Nanobody variants against a YdhG-like domain-containing protein

The target is a YdhG-like domain-containing protein from Cytophagia.

Target sequence: MQSTKKTVDEILPDLPRREQVLVKRLRYLVLECLPFATEKLVYGVPFYSQNRLICFIWPPSISWGKKKESALEKGVTLGFCQGNLMANEDGILLAENRKQVYCIYFKTLKEVDDEKIKALLYEADMIDGTFRKKK

Starting nanobody, numbered sequentially rather than by an antibody scheme: QVQLVESGGGMVQPGGSLRLSCAASGFTFSKYHMSWVRRAPGKGPEWVSTILPKRGLTSYADSVKGRFTISRDNAKNTLYLQMNSLKPEDTALYYCARYVGRYGKHRLGHWGQGTQVTVSS

Predicted starting complex, target first:
Amino acid sequence: MQSTKKTVDEILPDLPRREQVLVKRLRYLVLECLPFATEKLVYGVPFYSQNRLICFIWPPSISWGKKKESALEKGVTLGFCQGNLMANEDGILLAENRKQVYCIYFKTLKEVDDEKIKALLYEADMIDGTFRKKK
Amino acid sequence: QVQLVESGGGMVQPGGSLRLSCAASGFTFSKYHMSWVRRAPGKGPEWVSTILPKRGLTSYADSVKGRFTISRDNAKNTLYLQMNSLKPEDTALYYCARYVGRYGKHRLGHWGQGTQVTVSS
Repeated sequence: MQSTKKTVDEILPDLPRREQVLVKRLRYLVLECLPFATEKLVYGVPFYSQNRLICFIWPPSISWGKKKESALEKGVTLGFCQGNLMANEDGILLAENRKQVYCIYFKTLKEVDDEKIKALLYEADMIDGTFRKKK
Repeated sequence: QVQLVESGGGMVQPGGSLRLSCAASGFTFSKYHMSWVRRAPGKGPEWVSTILPKRGLTSYADSVKGRFTISRDNAKNTLYLQMNSLKPEDTALYYCARYVGRYGKHRLGHWGQGTQVTVSS
């Protein structure tokens, strides 16, 4: 039951090719925009944190609990852990039935708009800065 | 049309205080993160502070933390910066902006004309 501790580099080869390509692209953007965030596997997928949890990349082939067919059809998730605090002016982030975590989904690389994703990541970083305990 | 008008700058001795204001119009102020950014002579923009529209959450550059306090009045569409314990290094043109990240690389909104703060030695 206890998972072996792994890094993001170690799980990438185990992913289906379509998911691997997307996870690598999103990871690149996350690391570029959040250079000081800690990258760890949580629930077997990449999570990024500094003051709090900021975002995660969730390939649908990795499930937590019961597998859902609808998750596989949505593609790779980029989730924002404080999404409810983000402006979300164009509605690109989806709350669905979640109160705090808002998500965006990618099936193909063409769906990854670098400028829009970077803007979201920089906003998430700014929001995380408001939780810094030093006042 | 978005307008941001800063005021409250001036000359002050080191250790002094100033309170900057920014009157906002032409957009729904209460929905936007708002920032103060400064530009010292011959330098690029430096992020100072940001305040979120919800819950009064705030963030500050290390160089001003503990000395500056950002606040907002959503009913008056006004952003404020209380600056205490001013240093010569704080001398700059101060701008109100619709949200700017701590590295100045986020989506820039509109900028005001700025208000000059001069801290003379």

All structures here are computed, and every effect on binding is inferred from them rather than measured.

Round 1 introduces Y99K and R107K into CDR3 of the starting nanobody, the first reference. Our calculations indicate that the pair strongly disfavors complex formation. The binder's Y99 rests against the target's E123 and M126, whereas R107 has no lasting partner. The variant cannot be placed reliably on the target, so its contacts are unknown. Losing an aromatic ring beside methionine is the likelier cause, although the mutations are not tested separately.

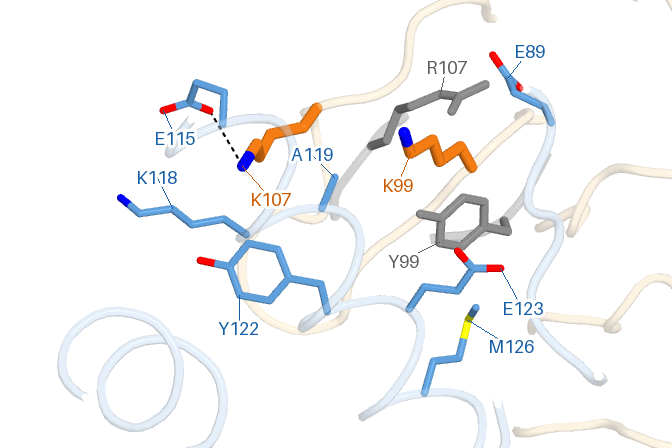
Y99K and R107K with target residues including Y122, E123 and M126, showing old side chains in gray, new ones in orange and target residues in blue. Each close-up shows one of several predicted models, with close polar atoms joined by dashes; the text counts only contacts that most of the models share.

Round 2 combines S59H in CDR2 with G101A in CDR3. The variant's predicted grip on the target is tighter than before. Where serine meets only the target's T130, histidine also lies against G129 and hydrogen-bonds to its backbone. Alanine adds a methyl group that grazes the target's A119 and E123, where glycine has no regular contact. Either extension could help, and both are carried into the new reference.

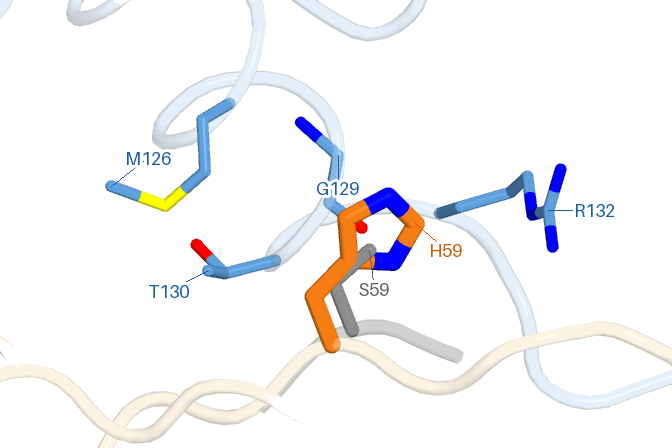
S59H with the target's M126, G129, T130 and R132.

Round 3 tests H59S with K105T in CDR3. Following these mutations, the target is expected to be bound less well than by the reference. Serine keeps the contact with the target's T130 but gives up G129 and its hydrogen bond. Neither lysine nor threonine at binder position 105 engages the target here, which points to position 59 as the probable source of the loss.

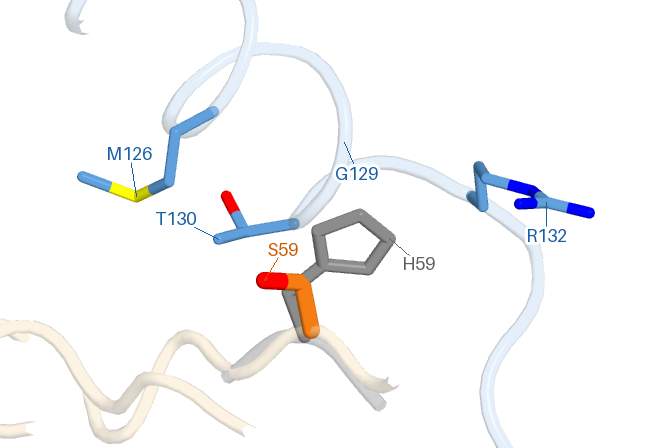
H59S with the target's M126, G129, T130 and R132.

Round 4 pairs A101T with K105T. Our model suggests that together they greatly hinder recognition. T101 sits against the target's Y122 instead of brushing A119 and E123, position 105 remains unengaged, and the binder's K54 loses the target's L85. Since K105T accompanies a smaller loss in round 3, the branched threonine at 101 may be shifting the binder out of register.

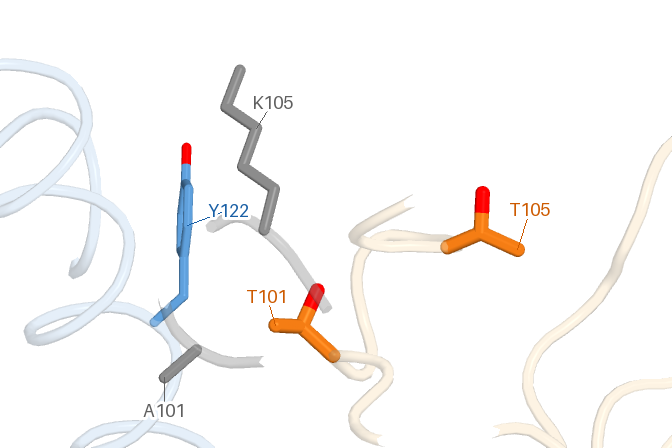
A101T and K105T with the target's Y122, the old binder superimposed on the new pose.

Round 5 makes L52V in CDR2 and G104L in CDR3. By our calculations, the combination disfavors complex formation. The binder's L52 spans a hydrophobic patch formed by the target's L85, M126 and I127, while the shorter valine reaches only M126. Leucine at 104 loses glycine's faint contact with the target's Y122. The binder's H33 gains I127 and its Y99 hydrogen-bonds to the backbone of E123, but these additions apparently do not make up for the lost coverage.

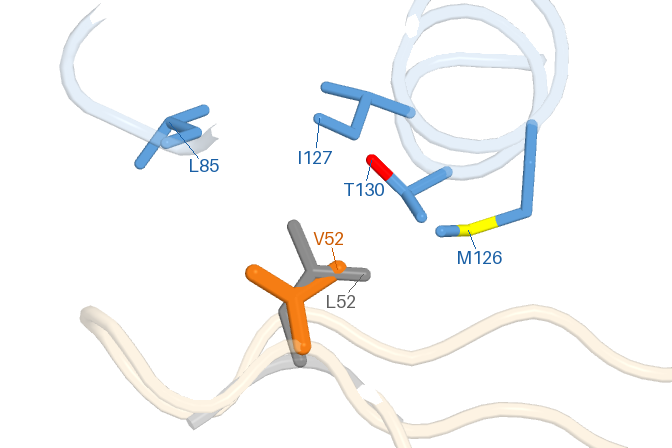
L52V with the target's L85, M126, I127 and T130.

Round 6 places Y32F and H33F in CDR1. The modelled grip is looser than that of the reference. The binder's Y32 and H33 hydrogen-bond to the target's E89 and E123, respectively. The phenylalanines still touch these glutamates, and F33 adds I127, but neither has a polar group to offer a carboxylate. Elsewhere, the binder's W47 gains M126 and its K105 forms a salt bridge with D125, while its L52 leaves L85 and M126. The missing hydrogen bonds plausibly matter, though this rearrangement may contribute.

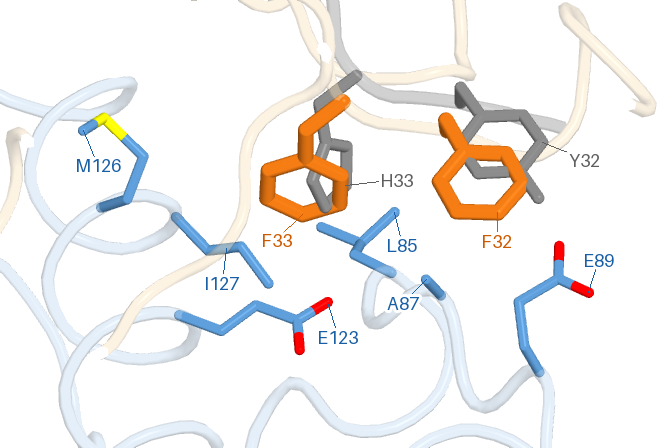
Y32F and H33F with target residues including E89, E123, M126 and I127.

Round 7 brings in L52A and A101I. With these in place, the target is predicted to be bound far less well than by the reference. No dependable arrangement of the complex emerges. Alanine is probably too short to replace leucine across the target's L85, M126 and I127, and isoleucine may crowd the space beside A119 and E123. Either could account for the result.

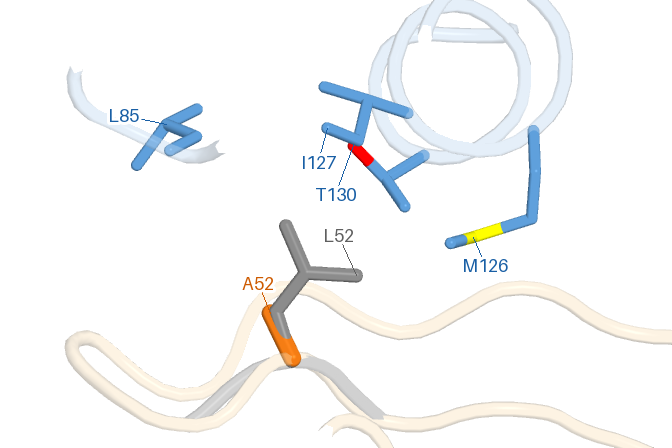
L52A with the target's L85, M126, I127 and T130, the variant superimposed on the earlier design's pose.

Round 8 changes CDR3 through A101H and H106W. The model suggests that the pair hinders recognition. Like threonine, histidine at 101 trades light contact with the target's A119 and E123 for contact with Y122. Position 106 has no consistent partner before or after. Reaching Y122 from position 101 therefore seems insufficient, and the site may suit alanine better than larger residues.

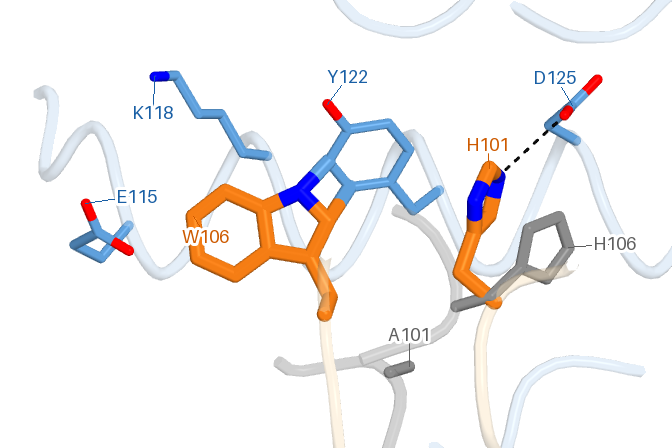
A101H and H106W with the target's E115, K118, Y122 and D125, the old binder superimposed on the new pose.

Round 9 couples L52S with R102N in CDR3. The calculations indicate that these mutations strongly disfavor complex formation. The binder's position becomes too uncertain for new contacts to be read. A small polar serine is presumably a poor match for the hydrophobic patch that leucine covers. R102 only skims the target's A119, although its replacement cannot be ruled out as a cause.

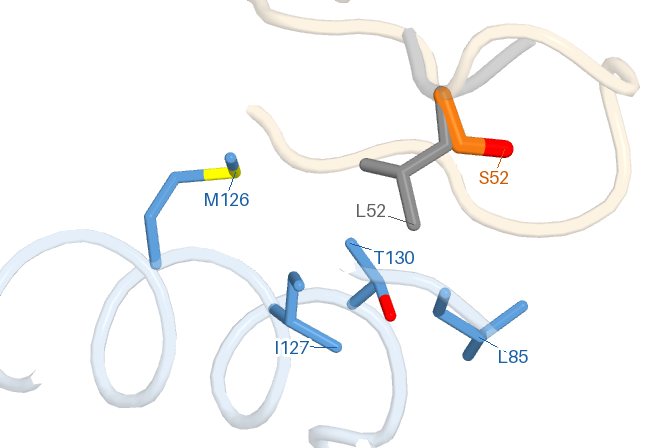
L52S with the target's L85, M126, I127 and T130, the variant superimposed on the earlier design's pose.

Round 10 joins L52V with R55S, both in CDR2. The computed grip is far looser than before. The binder's R55 lies near the target's R52, so serine might be expected to ease a repulsion, yet the variant has no well-defined binding mode. Valine's short reach is again suspect, but the contacts do not explain why the loss exceeds that of round 5.

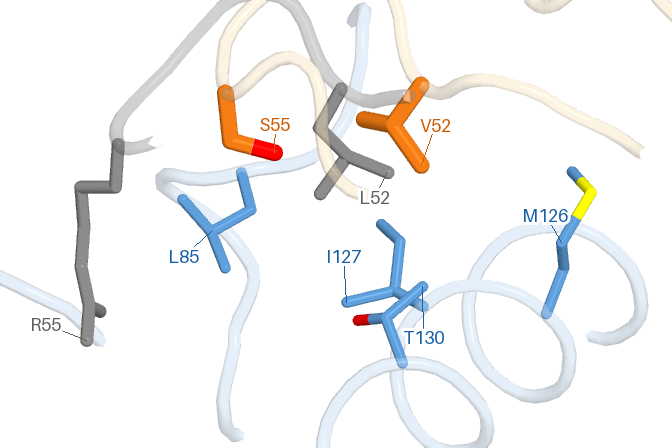
L52V and R55S with the target's L85, M126, I127 and T130.

Round 11 introduces Y32R and H59T. Following these mutations, the target is expected to be bound better than by the reference. Arginine stays against the target's E89 and replaces tyrosine's hydrogen bond with a salt bridge, a natural match for a carboxylate. Threonine gives up the target's G129 but keeps T130 and adds M126, while the binder's A101 gains Y122. The charge pair is an attractive explanation, though its share is not isolated. Both mutations enter the reference.

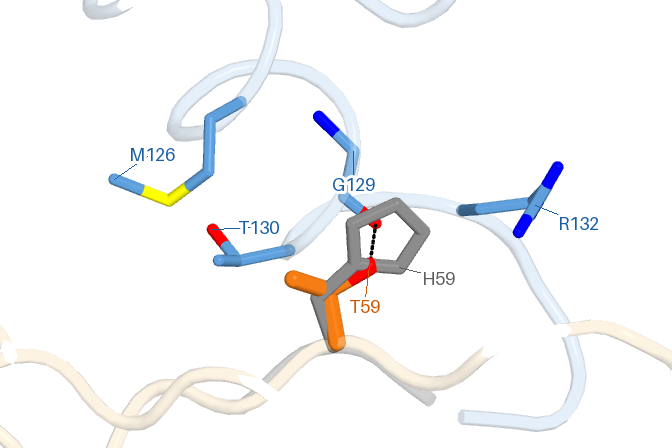
H59T with the target's M126, G129, T130 and R132.

Round 12 tests L52F and G104Q. Our model suggests that they severely hinder recognition. In the reference, L52 nestles among the target's L85, M126, I127 and T130, and G104 has no partner. The variant finds no convincing placement. A rigid, bulkier ring may not fit where leucine does, which would mean that shape matters here as well as hydrophobicity, though glutamine could also disturb CDR3.

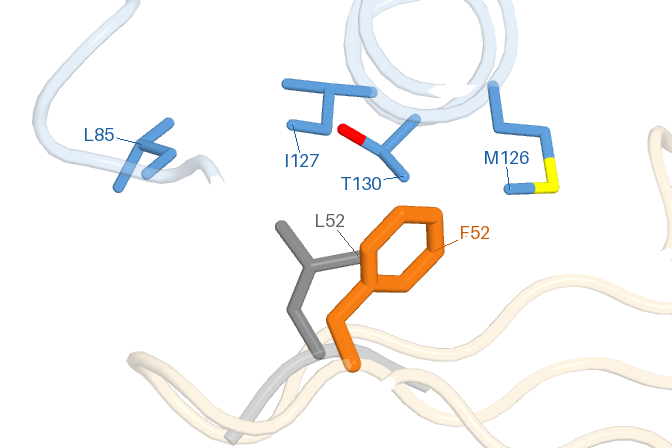
L52F with the target's L85, M126, I127 and T130.

Round 13 makes A101G and K105V. According to our calculations, the pair disfavors complex formation. Glycine loses alanine's contacts with the target's A119 and Y122, and the binder's Y103 moves from the target's E115 to Y122. Position 105 is unengaged in both designs. As in round 2, the design with alanine fares better, perhaps because its methyl group fills a small gap or steadies the loop.

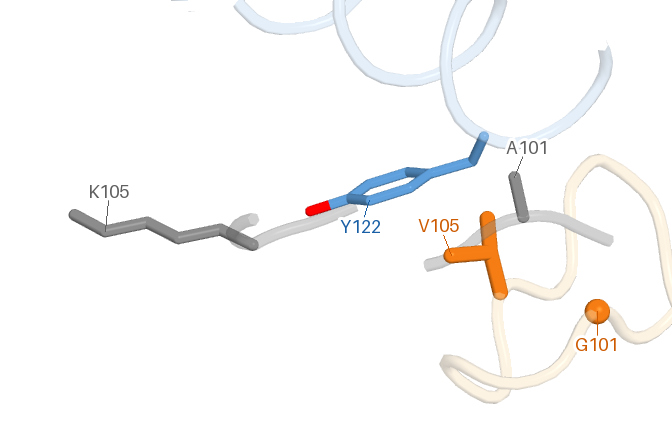
A101G and K105V with the target's Y122, the old binder superimposed on the new pose.

Round 14 combines T50V in CDR2 with G104E. The predicted grip is about as tight as before, and the reference stands. Valine, similar in shape to threonine, likewise leans on the target's M126, suggesting that the hydroxyl is dispensable. Glutamate at 104 only just reaches the target's A119, and the binder's Y99 loses contact with E123, with no clear net effect.

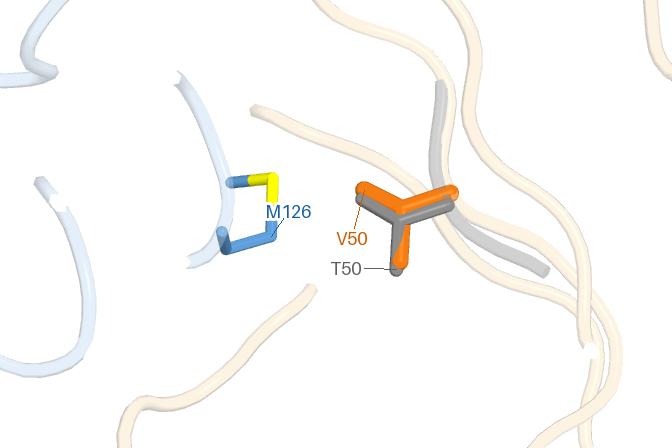
T50V with the target's M126.

Round 15 alters CDR3 with R107G and L108F. After these mutations, the target is predicted to be bound better than by the reference, and both are kept. Neither position holds a contact with the target before or after. The binder's K105 gains the target's D125, while its L52, T59 and Y103 lose T130, M126 and E115, respectively. These contacts do not clearly explain the gain, which may come indirectly from the shape of the loop.

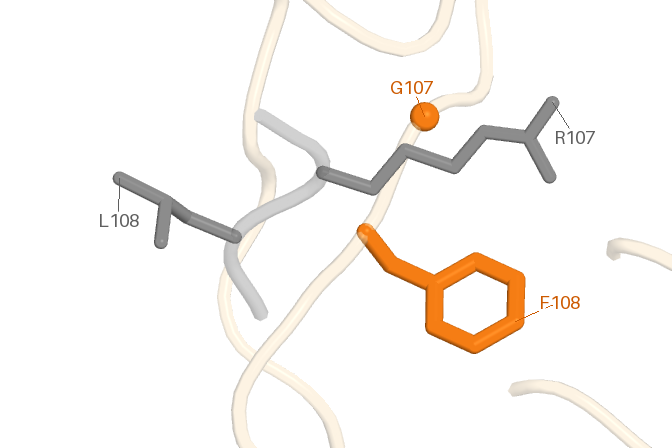
R107G and L108F, the old binder superimposed on the new pose, with no target residue near enough to draw.

The best design overall carries Y32R, S59T, G101A, R107G and L108F relative to the start. It is predicted to bind far better than the starting nanobody, and its interface is modelled with confidence.

Final sequence: QVQLVESGGGMVQPGGSLRLSCAASGFTFSKRHMSWVRRAPGKGPEWVSTILPKRGLTTYADSVKGRFTISRDNAKNTLYLQMNSLKPEDTALYYCARYVARYGKHGFGHWGQGTQVTVSS

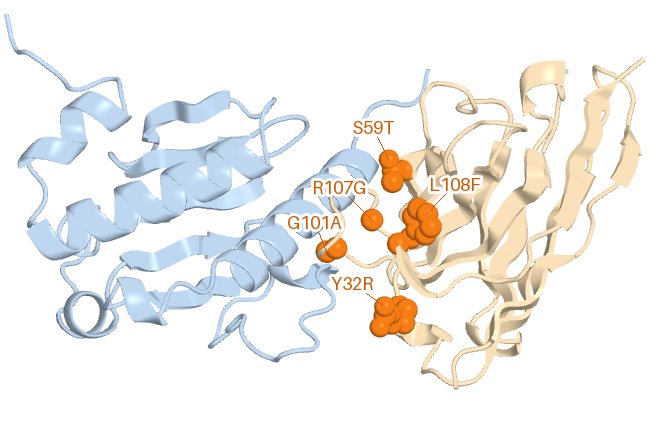
The whole final complex, with the target in pale blue, the binder in pale orange and side chains that differ from the start as orange spheres.

The predictions favor a binder that covers the target's hydrophobic L85, M126 and I127 and supplies polar partners around them. Leucine at binder position 52 is central, supported by L57 against the target's L85, T130 and F131, by Y99 against E123 and M126, and by threonine or valine at 50. The target's acidic residues are best met by donors or positive charges: in the final model, the binder's R32 pairs with E89, H33 with E123 and K105 with D125. The binder's D62 answers the target's R132, while its K54, T59 and Y99 hydrogen-bond to the target backbone. Designs with histidine or threonine at 59 and alanine at 101 are favored.

Because the mutations come in pairs, each single-position preference remains an inference. With that caution, the predictions argue against shrinking or enlarging L52, stripping the polar groups from positions 32 and 33, replacing Y99 with lysine, and placing glycine or a side chain larger than alanine's at 101.